# Variants of a nanobody against a thioredoxin family protein

The target was a thioredoxin family protein from an Acidobacteriota bacterium.

Target sequence: MKVELYYFADCPSWQRARENLEHALQLEQISAHVEAILVTDSADVQLKRFIGSPTIRINGVDIEGAVAETQGYAYGCRVYADGTRTAGWPSVNQVRRALQRECRN

Starting nanobody, numbered sequentially along the chain: QVQLQESGGGLVQAGGSLRLSCAASERTDSFLMIGWYRQAPGKEREFVATIFSNGFTYYADSVKGRFTISRDNAKNTVYLQMNSLKPEDTAVYYCAAIGPDGVNREDYWGQGTQVTVSS

Modelled complex:
């Protein structure tokens, strides 16, 4: 299982996203290395198909599903929704659901 | 204890403009996120706009290009400039913030201000 965390350096939310990702991996009992990938500029955004910081991909698929890229590529912050609440990082449960989905495949 | 107080709501004609203010009891750049939600009668509360501690902004698609979020850290205030208002923008607007605290993040909410856009 390949687990990637894309971010830019000044993002206020990427450490919380990493904490939640590592917590989700622990809860699902998955031994995977989290590769943290720095996005450096607007050209790098295109190369990495970056839709905002933080982005989590599991086996190359965004945790919000394949349709997430329809938002467009951007050098900036990203908002995650879990129910009616929003934050600048995904919840542990959002990450767990994505991990469970990839374990079934 | 963080307190958020909205002001600037009211009645406005379609195509008009309104500026909402959210006065915070602490510096506005100490929140990871501070911004605006809205709720129309019979609908779920929806996200409108936020400003992050680093100054980046994010907008719901329905308001992009019409609304602008900003902050004045000296006044501990966040603003929502709403231009080109539509009847569909009619709602109670809430200021909300997420503090920098750990896993049990503290969500802070104002009491809301009514915005009514007449056709």
């Amino acid at each position: 299982m390949k687990v990637e965390l894309y971010y830019f350096a000044d993002c206020p939310s990427w450490q919380r996203a990493r904490e939640n990702l590592e917590h989700a991996l622990q809860l699902e009992q998955i031994s995977a290395h989290v590769e943290a990938i720095l996005v450096t500029d607007s050209a790098d955004v295109q190369l990495k198909r970056f839709i905002g910081s933080p982005t989590i991909r599991i086996n190359g698929v965004d945790i919000e599903g394949a349709v997430a890229e329809t938002q467009g590529y951007a050098y900036g912050c990203r908002v995650y929704a879990d129910g009616t609440r929003t934050a600048g990082w995904p919840s542990v449960n959002q990450v767990r659901r994505a991990l469970q989905r990839e374990c079934r495949n | 204890q963080v307190q958020l107080q909205e002001s600037g709501g009211g009645l406005v004609q379609a195509g008009g403009s309104l500026r909402l203010s959210c006065a915070a009891s602490e510096r506005t750049d100490s929140f990871l996120m501070i911004g605006w939600y809205r709720q129309a009668p019979g609908k779920e509360r929806e996200f409108v706009a936020t400003i992050f501690s680093n100054g980046f902004t994010y907008y719901a698609d329905s308001v992009k290009g019409r609304f602008t979020i900003s902050r004045d850290n000296a006044k501990n205030t966040v603003y929502l400039q709403m231009n080109s208002l539509k009847p569909e923008d009619t709602a109670v607007y809430y200021c909300a913030a997420i503090g920098p605290d750990g896993v049990n993040r503290e969500d802070y909410w104002g009491q809301g201000t009514q915005v009514t856009v007449s056709s």

None of these nanobodies was made or assayed, and all structures and binding effects are predictions.

## 1. M33H

The first mutation put histidine in place of Met33, a CDR1 residue that rested against the target's Ala87. The mutant was predicted to bind worse than the starting nanobody, which remained the working design.

No reliable binding geometry emerged, so the contacts of the histidine were unknown. Alanine offers only a small nonpolar surface, which a flexible methionine may cover more comfortably than a rigid, polar ring.

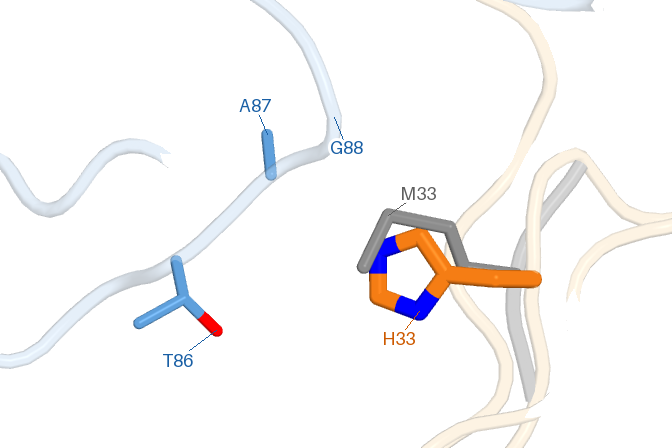
M33H is laid onto the earlier design's pose, with the old side chain in gray, the new one in orange and target residues Thr86, Ala87 and Gly88 in blue. Throughout, dashed lines are the polar contacts of just the one model drawn; the text counts only contacts that most of the models share.

## 2. Y58I

Tyr58 in CDR2, which lay against the target's Val79, was changed to isoleucine. Predicted binding was worse, and the tyrosine was kept.

The mutant could not be placed on the target with confidence. Isoleucine is ordinarily a reasonable partner for valine, so the result suggested that hydrophobicity was not enough and that the reach or flat face of the ring mattered.

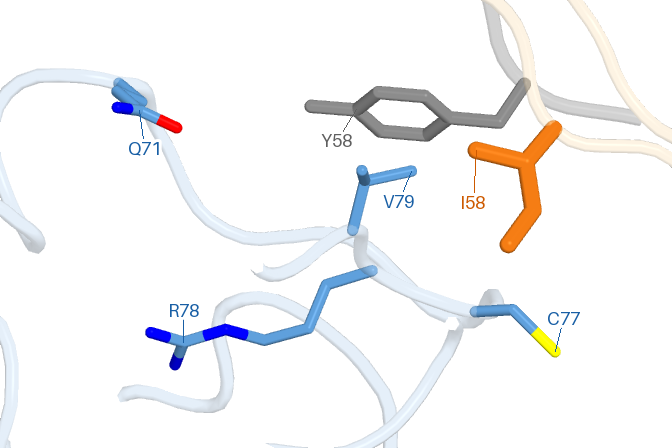
Y58I is shown with target residues Gln71, Cys77, Arg78 and Val79.

## 3. M33L

The nanobody's Met33, in contact with the target's Ala87, was next replaced by leucine. This mutant was predicted to bind worse and was set aside.

Its position on the target was uncertain. Because leucine is nonpolar, polarity alone could not account for both results at this site. Leucine and histidine both branch at the gamma carbon, and the slender, unbranched methionine may have fitted where neither could.

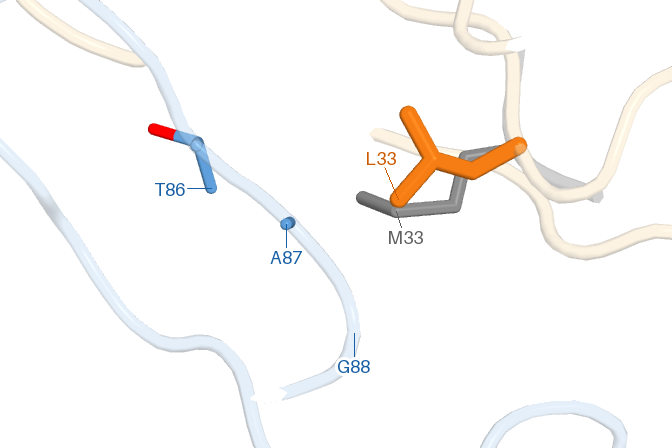
M33L appears beside target residues Thr86, Ala87 and Gly88.

## 4. D107Y

Asp107 in CDR3 formed a salt bridge with the target's Arg85 and was exchanged for tyrosine. The nanobody was predicted to bind worse as a result, so the aspartate stayed.

The modelled complex was too doubtful to show what the tyrosine touched. A neutral side chain cannot form a salt bridge, however, and losing the charge pair was the simplest explanation.

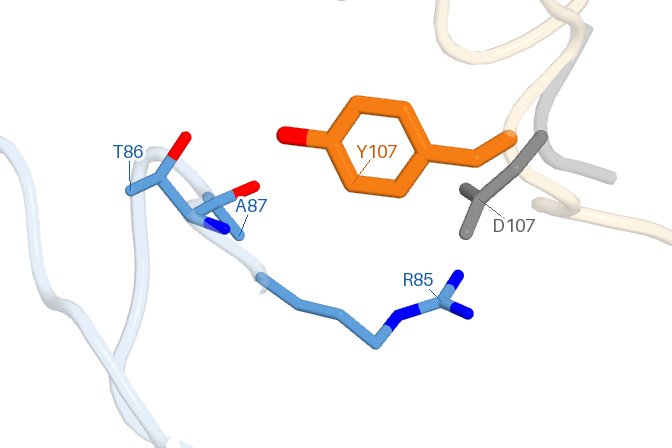
D107Y is superimposed on the earlier design's pose near target residues Arg85, Thr86 and Ala87.

## 5. I98R

Arginine was substituted for Ile98, a CDR3 residue that sat against the target's Ala87 and Trp89. The prediction was for worse binding, and the working design did not change.

No dependable arrangement of the complex was found. The mutation probably forced a long, charged side chain into a nonpolar contact, and it may also have brought repulsion from the target's nearby Arg16 and Arg85.

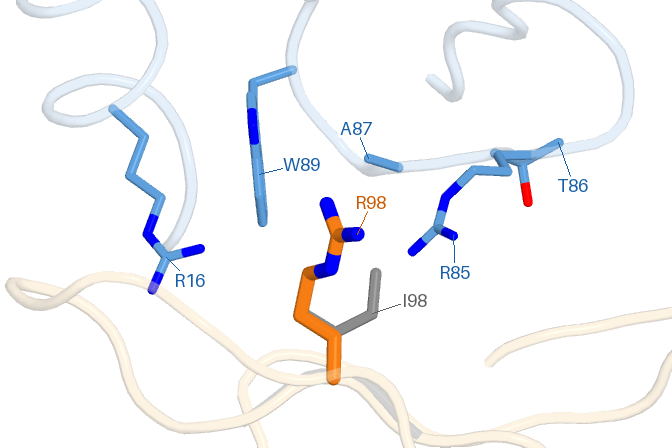
I98R is laid onto the earlier design's pose among target residues Arg16, Arg85, Thr86, Ala87 and Trp89.

## 6. R105D

Arg105 in CDR3, which lay alongside the target's Arg16 and Trp89, became aspartate. This mutant was predicted to bind far better and became the working design.

Asp105 still touched both target residues, but it now formed a salt bridge with Arg16, and a backbone hydrogen bond linked it to the target's Arg85. The old arginine had held a positive charge next to another arginine. Reversing that charge probably removed a repulsion and supplied an attraction in a single step, which would account for the size of the gain.

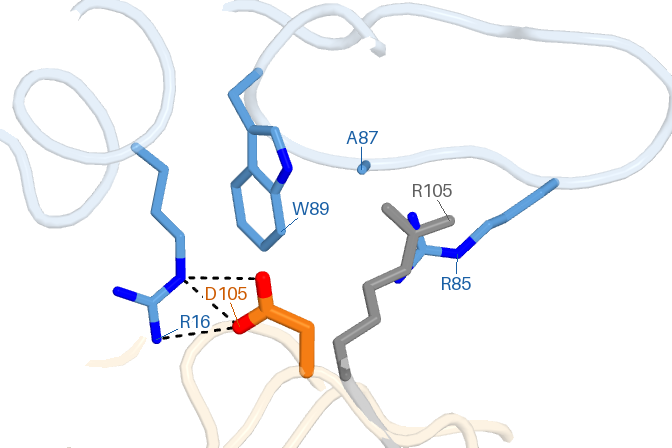
R105D is shown with target residues Arg16, Arg85, Ala87 and Trp89.

## 7. S53F

Ser53 in CDR2 only grazed the target's Pro12. With phenylalanine in its place, the nanobody was predicted to bind far worse than the R105D working design, and the mutation was dropped.

The mutant had no well-defined placement on the target. Position 53 lies between the nanobody's Phe52 and Asn54, both of which also touched Pro12, so a bulky ring may have crowded that contact or reshaped the loop. A residue that makes little contact does not necessarily have room to grow.

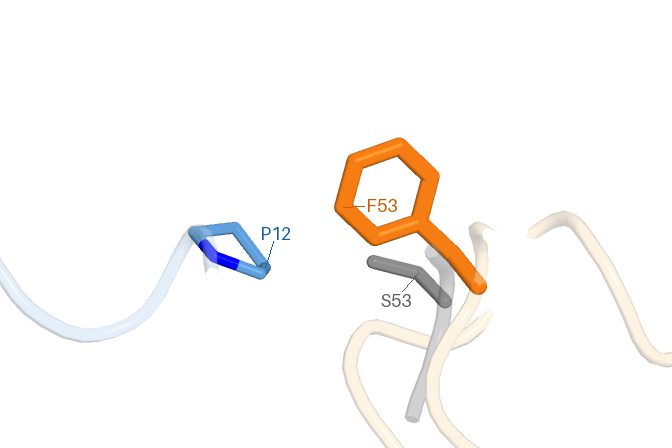
S53F appears next to the target's Pro12.

## 8. F52I

Phe52 in CDR2 nestled against the target's Pro12, Cys77 and Gly88 and was changed to isoleucine. Far worse binding was predicted, and the phenylalanine was retained.

No trustworthy contacts could be assigned to the isoleucine. The ring had joined parts of the target that are distant in sequence, and proline and glycine both present surfaces that suit an aromatic face. A shorter, branched side chain probably could not span the same patch.

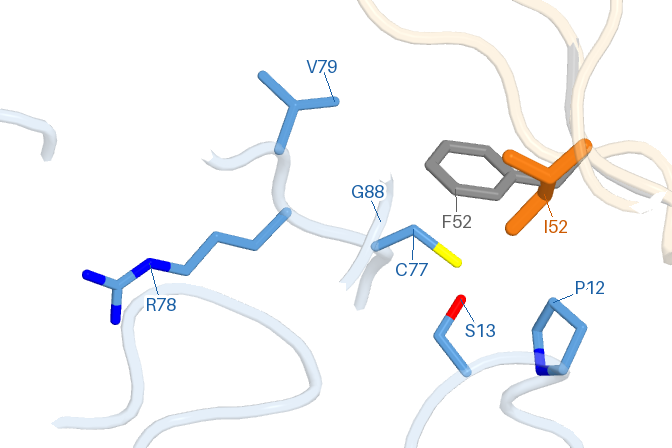
F52I is superimposed on the earlier design's pose with target residues including Pro12, Cys77 and Gly88.

## 9. L32I

Leu32 in CDR1, which touched the target's Arg16 and Trp89, was replaced by its isomer isoleucine. The mutant was predicted to bind better, making L32I+R105D the working design.

Ile32 lay against the target's Trp89 and, in this model, no longer against Arg16. With no new partner, the contacts did not explain the gain. Moving the branch closer to the backbone may have improved the fit against the tryptophan or steadied the loop.

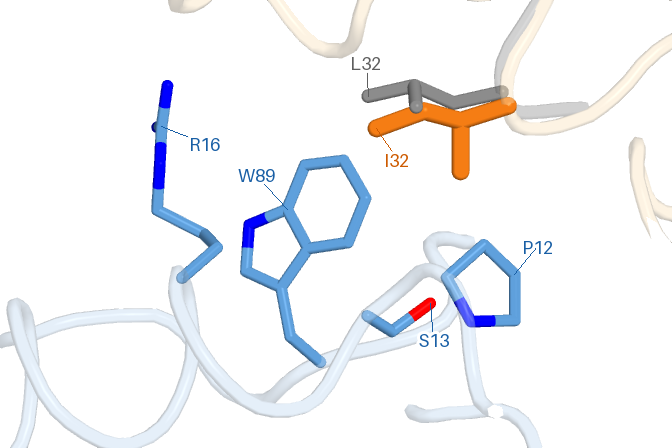
L32I is shown with target residues Pro12, Ser13, Arg16 and Trp89.

## 10. I32P

The nanobody's new Ile32, resting on the target's Trp89, was then changed to proline. This version was predicted to bind worse, so isoleucine was carried forward.

Pro32 touched both Arg16 and Trp89 of the target, but a backbone hydrogen bond between Gly102 in CDR3 and the target's Arg16 disappeared. Proline restricts the backbone, and it may have shifted the loops or the arginine enough to break that bond. The added local contact apparently did not repay the cost.

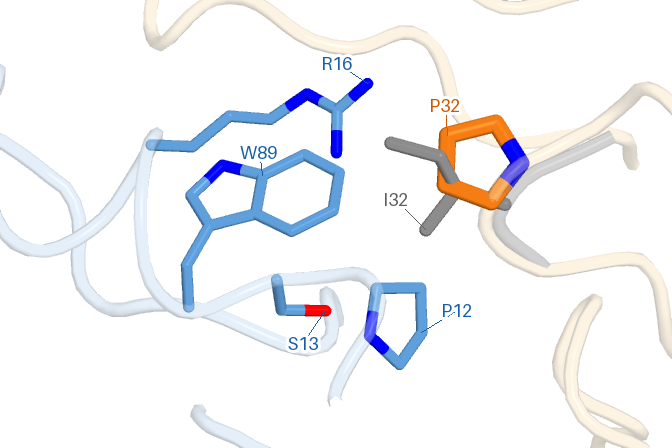
I32P appears among target residues Pro12, Ser13, Arg16 and Trp89.

## 11. F56V

Phe56 in CDR2 spread across the target's Phe8, Tyr75, Gly76 and Cys77. When valine replaced it, the nanobody was predicted to bind far worse, and the working design was left as it was.

Val56 reached only the target's Cys77, and the nanobody's Tyr58 lost a contact with the target's Arg78. The smaller contact area was one possible cause. Another was that valine, which branches next to the backbone, disturbed the neighbouring part of CDR2.

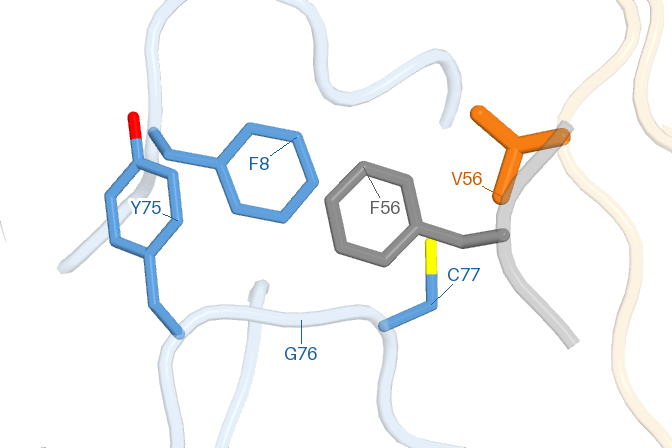
F56V is shown against target residues Phe8, Tyr75, Gly76 and Cys77.

## 12. N54W

Asn54 in CDR2 made a hydrogen bond to the backbone of the target's Asp10 and leaned on its Pro12. A tryptophan at this position was predicted to make binding far worse and was not kept.

The geometry of the mutant complex remained unresolved. A hydrogen bond to backbone demands a particular distance and direction, which the short amide of asparagine had met. The much larger indole probably could not reproduce that bond and may have obstructed the loop's approach.

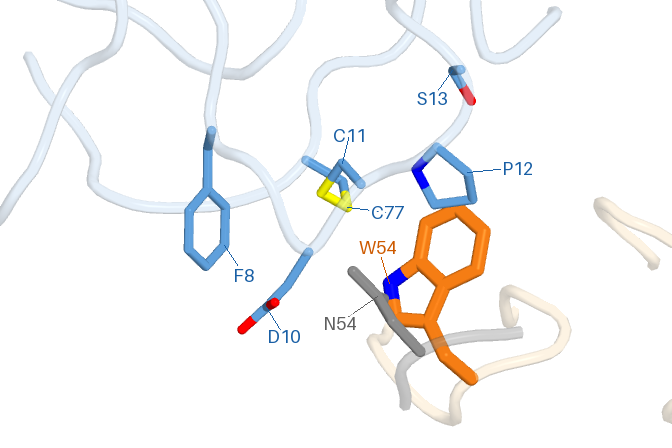
N54W appears with target residues including Asp10, Cys11, Pro12 and Ser13.

## 13. I98D

Ile98 in CDR3, still in contact with the target's Ala87 and Trp89, was changed to aspartate. The mutant was predicted to bind worse, and the isoleucine remained.

Asp98 kept the contact with Trp89 but lost Ala87, while the nanobody's Ile32 gained a contact with the target's Pro12. Side chains of either charge had now fared worse at position 98, which pointed to a preference for nonpolar packing. Aspartate had found an arginine partner at position 105, but it formed no salt bridge here to offset the likely cost of shedding water.

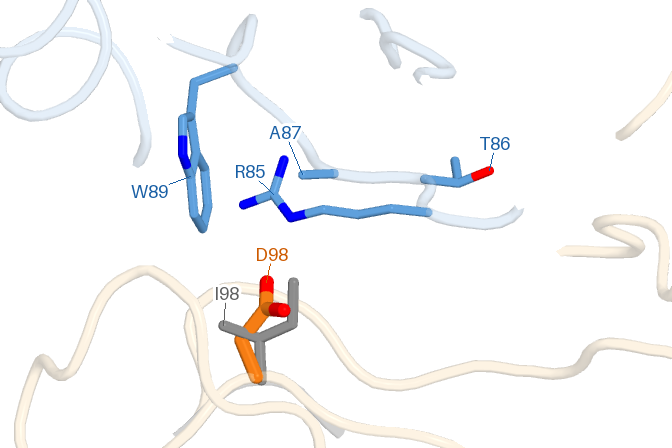
I98D is shown with target residues Arg85, Thr86, Ala87 and Trp89.

## 14. F56G

The nanobody's Phe56, which covered the target's Phe8, Tyr75, Gly76 and Cys77, was replaced by glycine. Predicted binding was about the same, and the working design kept its phenylalanine.

Gly56 made no consistent contact with the target, so the contacts did not explain why the change was tolerated. The result also meant that loss of the ring could not by itself account for the large penalty of F56V. Valine may have imposed an unfavourable local shape, whereas glycine may have let the loop adjust enough to offset the missing ring.

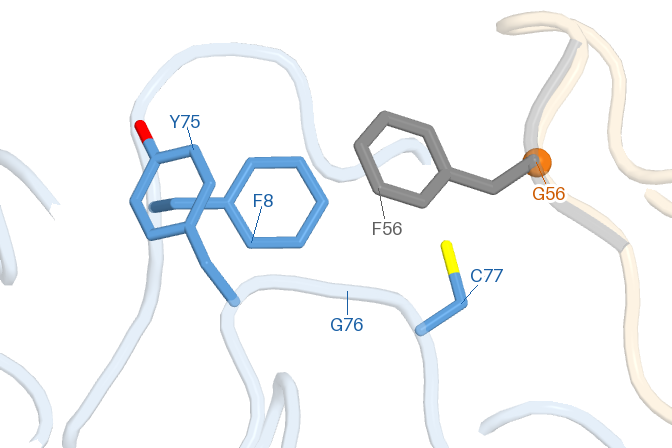
F56G appears beside target residues Phe8, Tyr75, Gly76 and Cys77.

## 15. I32M

Methionine was introduced in place of Ile32, the CDR1 residue lying on the target's Trp89. The mutant was predicted to bind worse and was not carried forward.

Met32 touched the same tryptophan, so a change of partner was not the explanation. Isoleucine had now outperformed leucine, proline and methionine here. Its beta-branched shape may have offered a firm nonpolar surface without the backbone restriction of proline or the mobility of methionine.

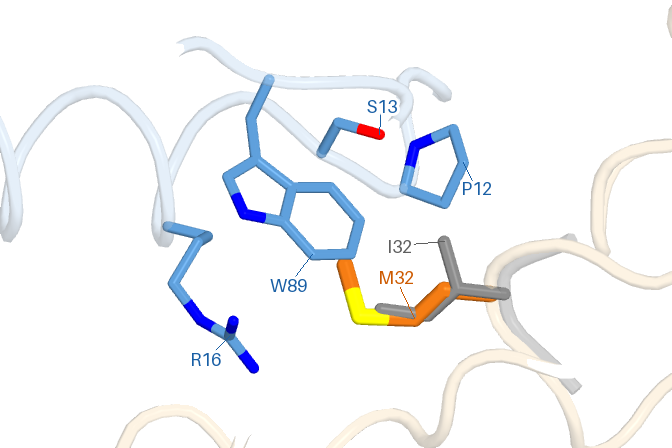
I32M is shown with target residues Pro12, Ser13, Arg16 and Trp89.

## 16. G102S

Gly102 in CDR3, whose backbone formed a hydrogen bond with the target's Arg16, was changed to serine. The mutant was predicted to bind better, and G102S joined the working design.

Ser102 made the same backbone hydrogen bond and gained no other partner, leaving the improvement unexplained by contacts. Serine allows fewer backbone conformations than glycine, so it may have helped hold the loop in a shape ready to receive the arginine.

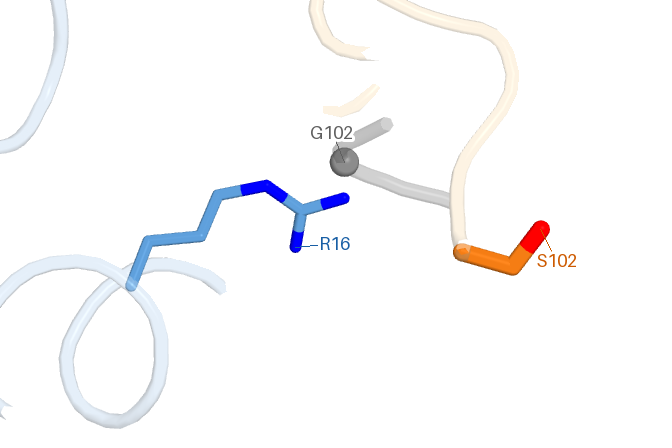
G102S is shown near the target's Arg16, with the old nanobody laid onto the new pose.

## The final design and what the target favoured

The best design was L32I+G102S+R105D. It was predicted to bind far better than the starting nanobody, and its interface was modelled with confidence.

Final sequence: QVQLQESGGGLVQAGGSLRLSCAASERTDSFIMIGWYRQAPGKEREFVATIFSNGFTYYADSVKGRFTISRDNAKNTVYLQMNSLKPEDTAVYYCAAIGPDSVNDEDYWGQGTQVTVSS

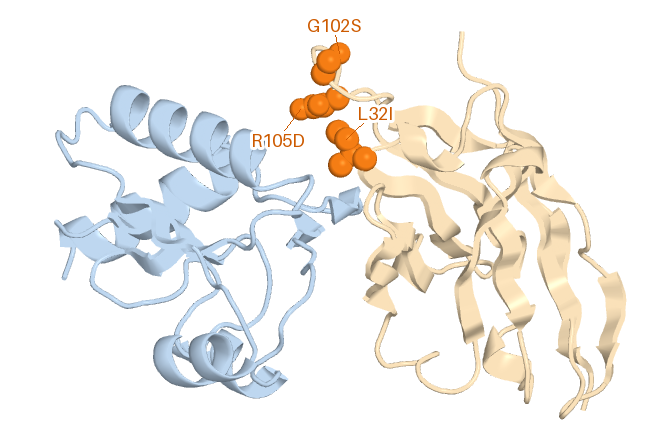
The whole final complex is shown with the target in pale blue, the nanobody in pale orange and the side chains of L32I+G102S+R105D as orange spheres.

The predictions favoured a binder that met the target's Arg16 and Arg85 with negative charge from CDR3. The nanobody's Asp105 paired with the first and Asp107 with the second, while Ser102, preferred over glycine, held Arg16 through its backbone. The target's adjacent Ala87 and Trp89 called for nonpolar side chains of particular shapes: isoleucine at binder positions 32 and 98, and methionine at 33. Framework residues Tyr37 and Phe47 lay against the target's Thr86, with Tyr37 also hydrogen bonding to its backbone, but neither was varied.

In CDR2, the predictions favoured an aromatic ring at position 52 against the target's Pro12, Cys77 and Gly88, and another at 58 against its Arg78 and Val79. They also favoured keeping the small Ser53, along with Asn54 for its bond to the backbone of the target's Asp10. Binder position 56 accepted phenylalanine or glycine about equally, despite the ring's broad contact.

The choices that cost most in predicted binding were arginine at binder position 105, large aromatics at 53 or 54, isoleucine at 52 and valine at 56. The predictions also argued against either charge at 98 and against trading the acid at 107 for tyrosine. Among the sites tried, negative charge was favoured only where it could pair directly with a target arginine.